# Side-chain swaps in a minibinder against SsrA-binding protein

This site on SsrA-binding protein from Bacteroidota posed a mixed chemical problem. Leucine, valine and phenylalanine side chains offered nonpolar surface, but they lay among exposed backbone groups and charged residues, many of them lysines and arginines. Covering such a surface displaces water from polar atoms, which then need new partners.

Target sequence: MCREVSKLEIINRKAAHLYHFYQSFEAGMVLSGSEVKSIKGGNANLSDAYCIVEHGEVKLKNMHISEYKQSQETDYNPKRERKLLLNKTEIRKIERKISEKGFTLIPYKIYLNDRGFIKIELIVASGKKSFDKRESIREKDEKRDLERNLKNRD

Starting minibinder, 68 residues: SATERRIEALRRAGDEKGLKALFEELYKLLVGNKEDEPGYDQKSKDYKEWIQEAQNALVAVQDAAAAQ

The two are predicted to dock like this:
Amino acid sequence: MCREVSKLEIINRKAAHLYHFYQSFEAGMVLSGSEVKSIKGGNANLSDAYCIVEHGEVKLKNMHISEYKQSQETDYNPKRERKLLLNKTEIRKIERKISEKGFTLIPYKIYLNDRGFIKIELIVASGKKSFDKRESIREKDEKRDLERNLKNRD
Amino acid sequence: SATERRIEALRRAGDEKGLKALFEELYKLLVGNKEDEPGYDQKSKDYKEWIQEAQNALVAVQDAAAAQ
Repeated sequence: MCREVSKLEIINRKAAHLYHFYQSFEAGMVLSGSEVKSIKGGNANLSDAYCIVEHGEVKLKNMHISEYKQSQETDYNPKRERKLLLNKTEIRKIERKISEKGFTLIPYKIYLNDRGFIKIELIVASGKKSFDKRESIREKDEKRDLERNLKNRD
Repeated sequence: SATERRIEALRRAGDEKGLKALFEELYKLLVGNKEDEPGYDQKSKDYKEWIQEAQNALVAVQDAAAAQ
């Protein structure tokens, strides 16, 4: 019937190993034209990406989108922060859930919907080893100890 | 709709700045959409779709500029 759209699917494969999934949200992304082309070519990576909520907006951090060669800007940043398209009710629900102990918002999957729009599936999730993995990392946080040790040497 | 016609007019004019400005306008409407107003769900869906249509139009404008 309809012409089949290309099967774009970019998955954060580490997420299923690290988290128990609680609730999903579909969002759009604010992208430049070159970023749209790169994503449609499969040239993006979610492995190190995470989401934050700031000032009533949800932002996607640390997602790598490779530079599209034919439309290069001089100062292209492949890991620039990107705005996600969510309404106020969705953002409020996310904020409430991730304020609960042990919950975080992770980007799981990028895909094309039936109308050809790039969408990202966001997951409210909790760590499989518990929230204590973050506290264990914090207890072993060499950056904090390094900073403190450097200041004590002064 | 009027928004779709505005996007198409900007696309035909090759107005990259106008499309970026429309992005910001629609984004602010999306995040500011109040759930206690009539038509909230439809407005939310419309804003999301219009933003993505403007994004596609921007890609088309940028492609045409690169071809020249």

All structures and binding effects described here were computed, and none should be taken as a laboratory measurement. Each step applied one or more swaps to the best design so far, and swaps always refer to binder positions.

Step 1. L30I+I51V ranked worse than the starting design. Binder Leu30, in helix 2, had rested against target Leu85, Leu86 and Asn87, while Ile51 reached the same Leu85 from binder helix 3. The variant could not be placed reliably on the target. Both swaps kept nonpolar character, so altered shape or reach may have been responsible.

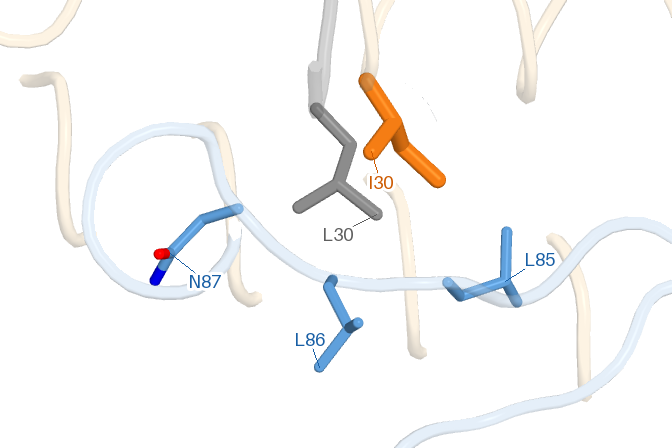
L30I beside target Leu85, Leu86 and Asn87, with the old side chain gray, the new one orange and target residues blue. Here and below, any dashes link polar atoms that lie close in one sampled model; only those that persist from model to model count as bonds in the text.

Step 2. With V31L+E35Y+K48F+Q52E, predicted affinity decreased. Binder Glu35 and Lys48 had formed salt bridges with target Arg92 and Glu90, respectively, and binder Gln52 had hydrogen-bonded to target Lys119 and the Ile118 backbone. No dependable complex emerged. Aromatic rings cannot preserve salt bridges, and glutamate lacks glutamine's hydrogen-bond donor, but no single swap could be blamed.

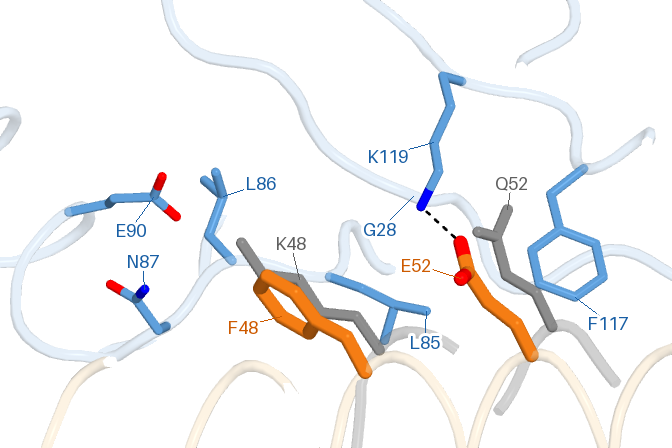
Q52E and K48F, with target residues including Leu85, Leu86, Glu90, Phe117 and Lys119.

Step 3. Q55F brought a large predicted loss. In binder helix 3, Gln55 had hydrogen-bonded to the backbone of target Met29 while touching target Leu31 and Val36. The variant's binding geometry was uncertain. A plausible reading was that a bulky, rigid ring fitted poorly so close to the target backbone.

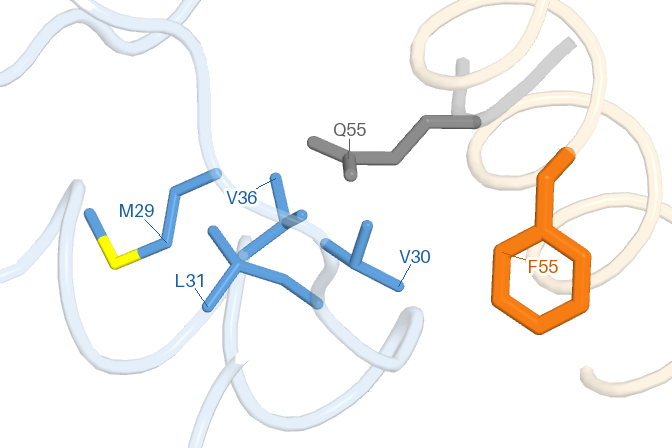
Q55F among target Met29, Val30, Leu31 and Val36.

Step 4. Q55M+D63G was inferior by the score. The pair removed the amide of binder Gln55 and the salt bridge from binder Asp63 to target Lys37, and left no trustworthy bound arrangement. Glycine also tends to destabilize helices, so the cost could have come from either position, through the interface or through helix 3 itself.

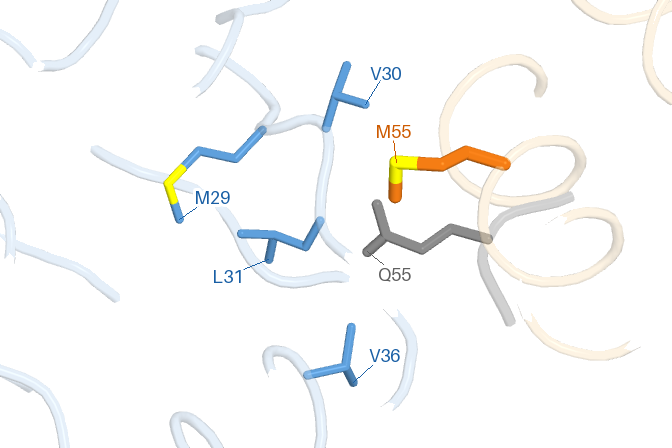
Q55M with target Met29, Val30, Leu31 and Val36.

Step 5. E53S was predicted to be harmless, ranking about level with the start, and was not kept. Glu53 in binder helix 3 had leaned on target Phe117, which the shorter serine only grazed. Apparently neither the glutamate's charge nor its contact with the ring contributed much.

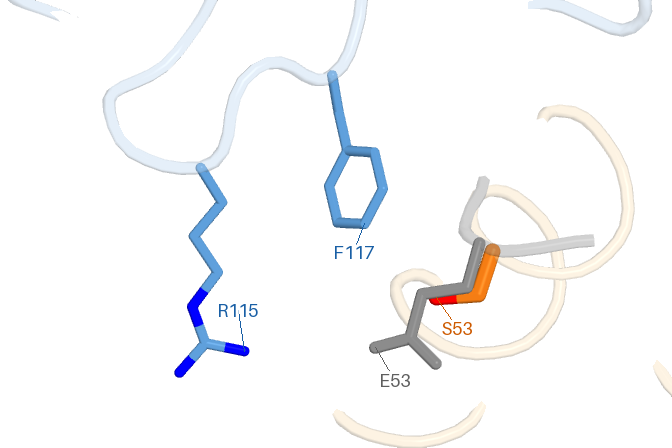
E53S near target Arg115 and Phe117.

Step 6. Y27L was predicted to be harmful. Tyr27, in binder helix 2, had lain across target Glu57, Lys83 and Leu85, whereas the leucine variant had no well-defined position on the target. A broad ring can cover both a leucine and the carbon stems of charged residues, and the smaller side chain probably could not span that surface.

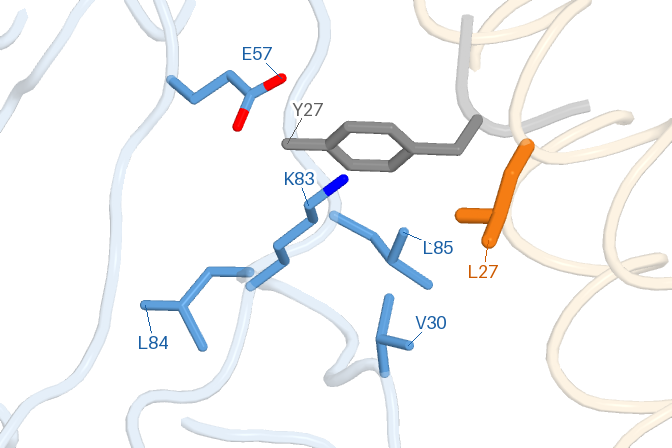
Y27L with target Val30, Glu57, Lys83, Leu84 and Leu85.

Step 7. V31A+S44L ranked far worse. Binder Val31 had only brushed target Leu86 and Lys88, while Ser44 in binder helix 3 had hydrogen-bonded to target Asn87. The new complex was too uncertain to inspect. Leucine could not make that bond and may have crowded the asparagine, although this step alone did not separate the swaps.

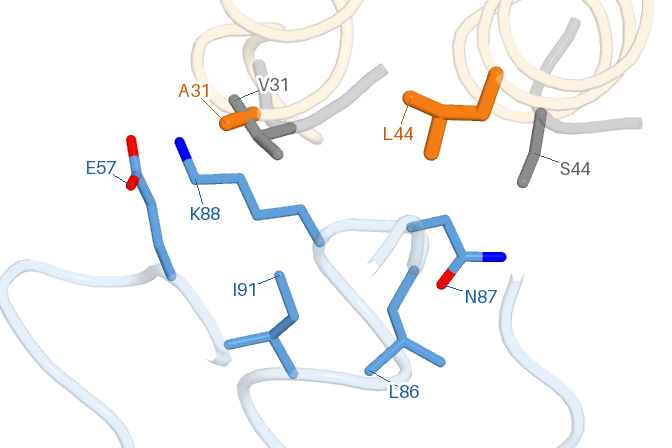
S44L and V31A with target Glu57, Leu86, Asn87, Lys88 and Ile91.

Step 8. Predicted affinity decreased sharply with V59K. Val59 in binder helix 3 had nestled against Gly33 and Val36 of a target helix, and no credible placement was found after the swap. Lysine was probably too long and polar for this close contact, and nearby target Lys37 may have repelled it.

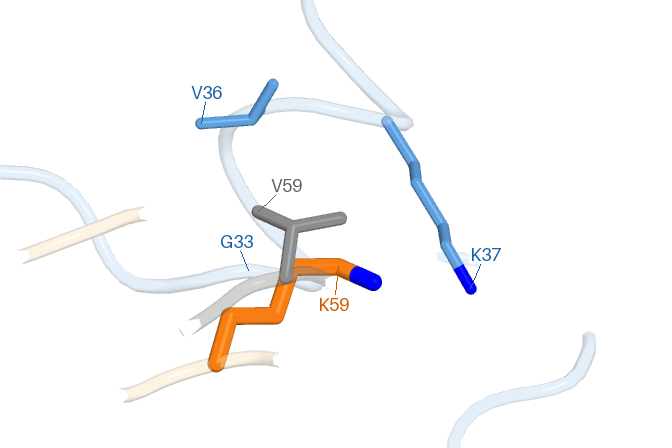
V59K facing target Gly33, Val36 and Lys37.

Step 9. V31A alone produced a predicted loss. The slight contacts of binder Val31 with target Leu86 and Lys88 did not explain this, and the variant gave no reliable complex. The loss was smaller than in step 7, suggesting that S44L had added harm there.

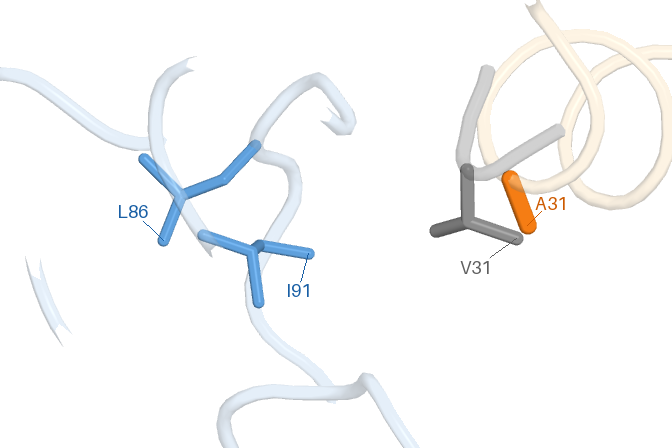
V31A near target Leu86 and Ile91.

Step 10. E53M+L58V ranked better and replaced the start as the best design so far. Binder Met53 lay against target Phe117, as glutamate had, while binder position 58 made no lasting target contact before or after. Binder Gln55 also gained a hydrogen bond to the backbone of target Leu31. Methionine's flexible, nonpolar chain generally suits aromatic rings, but an indirect contribution from L58V remained possible.

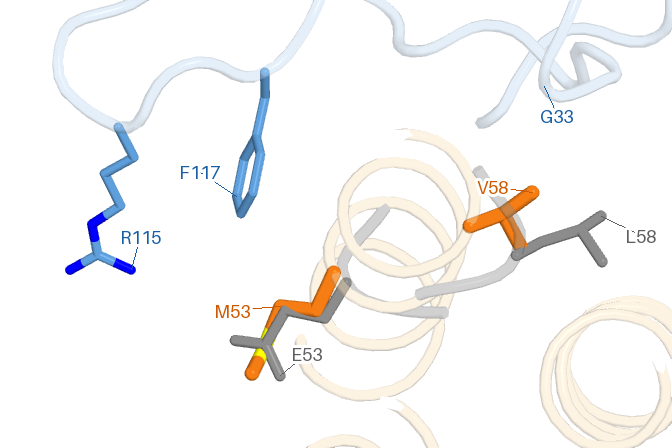
E53M and L58V with target Gly33, Arg115 and Phe117.

Step 11. Y27Q+Q62L was inferior by the score to that new design. Binder Tyr27 had covered target Val30, Glu57, Lys83 and Leu85 and hydrogen-bonded to the glutamate; glutamine retained only the Val30 contact. Binder Leu62 settled against target Gly33, which Gln62 had merely skimmed. The shrunken footprint at position 27 seemed the likelier cause, in agreement with step 6.

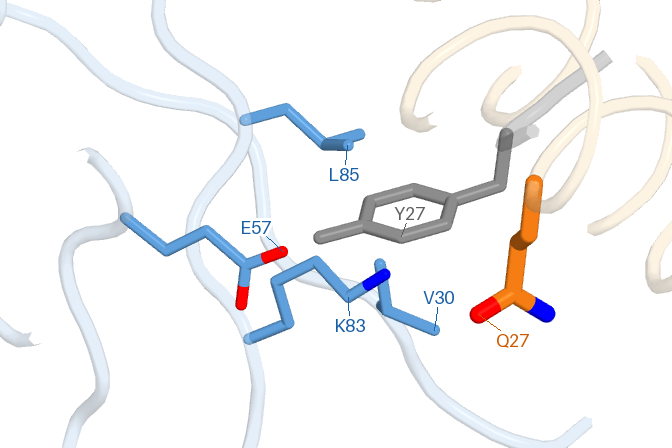
Y27Q with target Val30, Glu57, Lys83 and Leu85.

Step 12. Y27W+L30I+E49L+V59I was predicted to be very harmful. E49L removed the binder's salt bridge to target Arg115. The other swaps reshaped side chains that had fitted against target Leu85 or against the target helix bearing Gly33, Val36 and Lys37. With the binding mode unresolved, lost charge pairing could not be distinguished from poor fit.

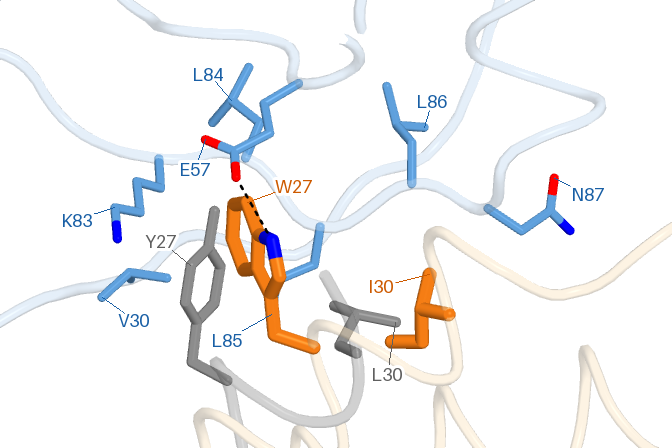
Y27W and L30I, with target residues including Glu57, Lys83, Leu85 and Asn87.

Step 13. N33L gave a large predicted gain and was carried forward. This binder loop position scarcely reached target Lys88 with either side chain, so direct contact did not explain the result. Elsewhere, the backbone of binder Val31 gained a hydrogen bond to target Lys88, and binder Gln55 and Gln62 gained packing against target Val30 and Gly33, respectively. Some contacts disappeared, including the salt bridge between binder Lys48 and target Glu90. Leucine may have altered the loop's conformation and reseated the binder.

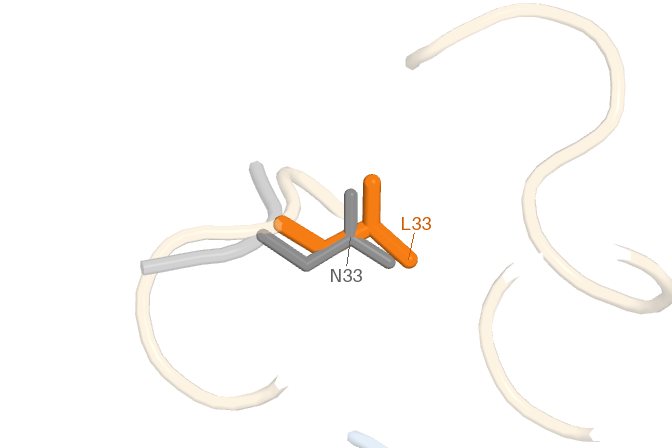
N33L, with no target residue close enough to be drawn.

Step 14. Y27R+Q52S+N56Y+Q62N ranked far worse. Binder Arg27 paired with target Glu57 but also put positive charge beside target Lys83. Binder Ser52 still touched target Phe117, yet lost glutamine's contact with target Leu85 and its hydrogen bonds to target Lys119 and the Ile118 backbone. Binder Tyr56 bonded to that backbone instead, while binder Asn62 no longer held target Gly33 or Lys37. The new interactions apparently did not offset the shorter reach and possible repulsion.

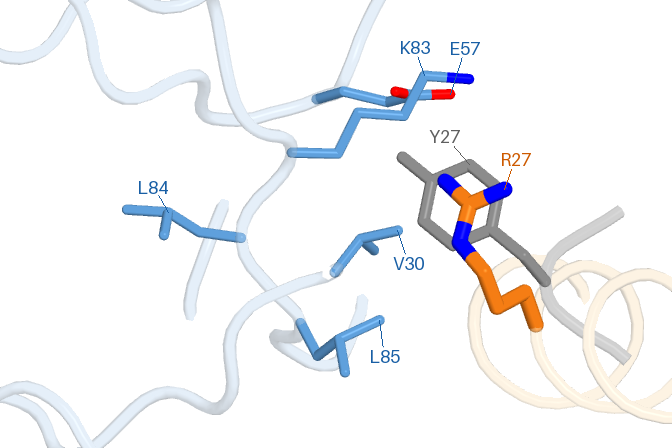
Y27R with target Val30, Glu57, Lys83, Leu84 and Leu85.

Step 15. Y40F+Q62R decreased predicted affinity greatly. Tyr40 in binder helix 3 had lain against target Lys88 and hydrogen-bonded to its backbone; phenylalanine, lacking the hydroxyl, touched target Thr89 instead. Binder Arg62 kept none of glutamine's contacts with target Gly33 and Lys37, perhaps because the lysine repelled it. The backbone bond from binder Val31 to target Lys88 also vanished. Either swap could have driven the loss.

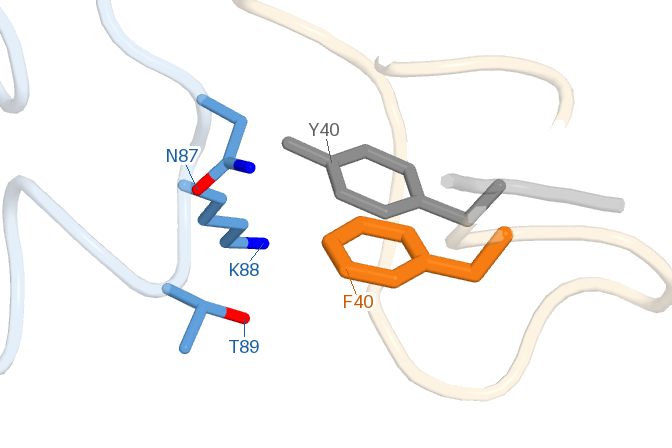
Y40F beside target Asn87, Lys88 and Thr89.

Step 16. F23M+E35Q+K48I+E49D was superior by the score and became the best design so far. In the binder loop, Gln35 exchanged a salt bridge with target Arg92 for a hydrogen bond and packing, while keeping the bond to target Thr89. Binder Ile48 covered target Leu85 and Leu86, plausibly a better match than a lysine that had already lost its charged partner. Binder Asp49 preserved the salt bridge to target Arg115, and binder Met23 touched target Val30 less than phenylalanine had. The backbone of binder Leu33 also gained a hydrogen bond to target Lys88. The credit belonged to the combination.

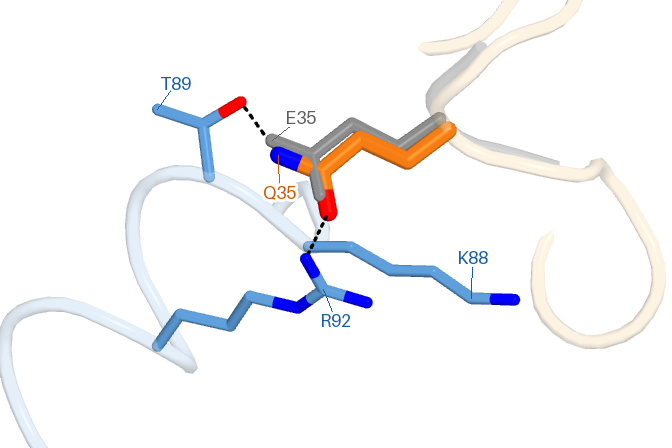
E35Q with target Lys88, Thr89 and Arg92.

Step 17. V31R+N56H led to a predicted loss. Binder Arg31 kept the backbone bond to target Lys88 and reached the backbone of target Leu86, but gave up valine's packing against target Glu57. Binder His56 rested on target Phe117, whereas asparagine had hydrogen-bonded to the backbone of target Gly116. Binder Tyr40 also lost its packing against target Lys88. The new contacts seemed to be worth less than those displaced.

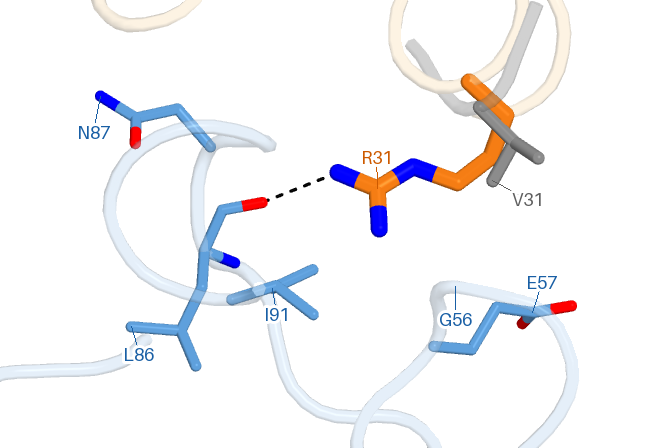
V31R with target Gly56, Glu57, Leu86, Asn87 and Ile91.

Step 18. I51H+M53E+Q55V+N56R left predicted affinity about unchanged and was not adopted. Binder Val55 still touched target Val36 but lost glutamine's hydrogen bonds to the target backbone at Met29 and Leu31. Meanwhile, binder His51 added contact with target Val30, binder Glu53 formed a salt bridge with target Arg115, and binder Arg56 bonded to that residue's backbone. Gains may have balanced losses, and compact valine may have fitted position 55 more easily than phenylalanine or methionine.

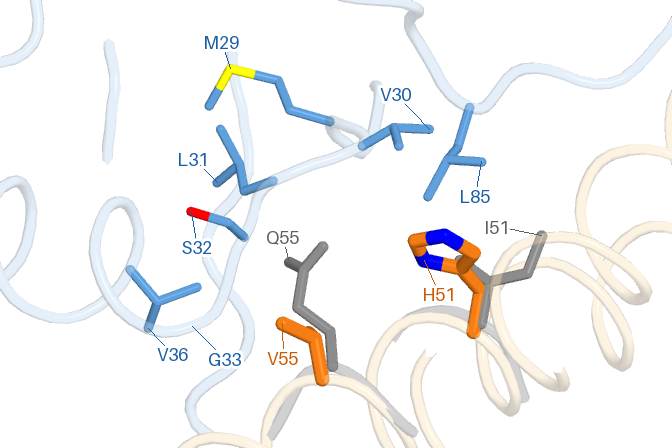
Q55V and I51H, with target residues including Met29, Val30, Leu31, Val36 and Leu85.

The best design overall came from step 16. It carried F23M+N33L+E35Q+K48I+E49D+E53M+L58V, ranked far better than the start and had a confidently modelled interface.

Final sequence: SATERRIEALRRAGDEKGLKALMEELYKLLVGLKQDEPGYDQKSKDYIDWIQMAQNAVVAVQDAAAAQ

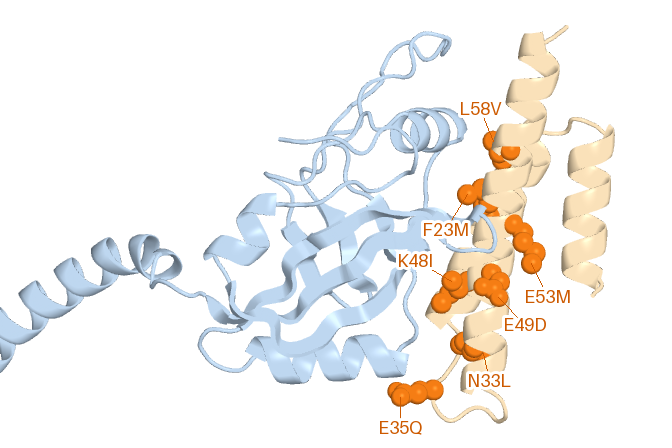
The whole final complex, with the target pale blue, the binder pale orange and side chains that differ from the start as orange spheres.

For this target, the predictions favored nonpolar cover combined with well-placed polar groups. Around target Leu85 and Leu86, that meant tyrosine at binder position 27 and isoleucines at 48 and 51. Around target Phe117, it meant a binder glutamine at 52 long enough to reach target Ile118 and Lys119, methionine at 53, asparagine at 56 and an acid at 49 facing target Arg115. Along the target stretch from Met29 to Lys37, the preferred binder residues were Gln55, a compact Val59, Gln62 and Asp63. Near target Lys88 and Thr89, they were Val31, Leu33, Gln35 and Tyr40, supported by a small polar residue at 44.

Single swaps gave the clearest evidence for binder Tyr27, Val31, Leu33, Gln55 and Val59; the other preferences rested on combinations. The predictions argued against losing the ring at 27, trimming 31 or 52, adding bulk at 44 or 55, removing the hydroxyl at 40, and placing positive charge at 59 or 62, opposite target Lys37.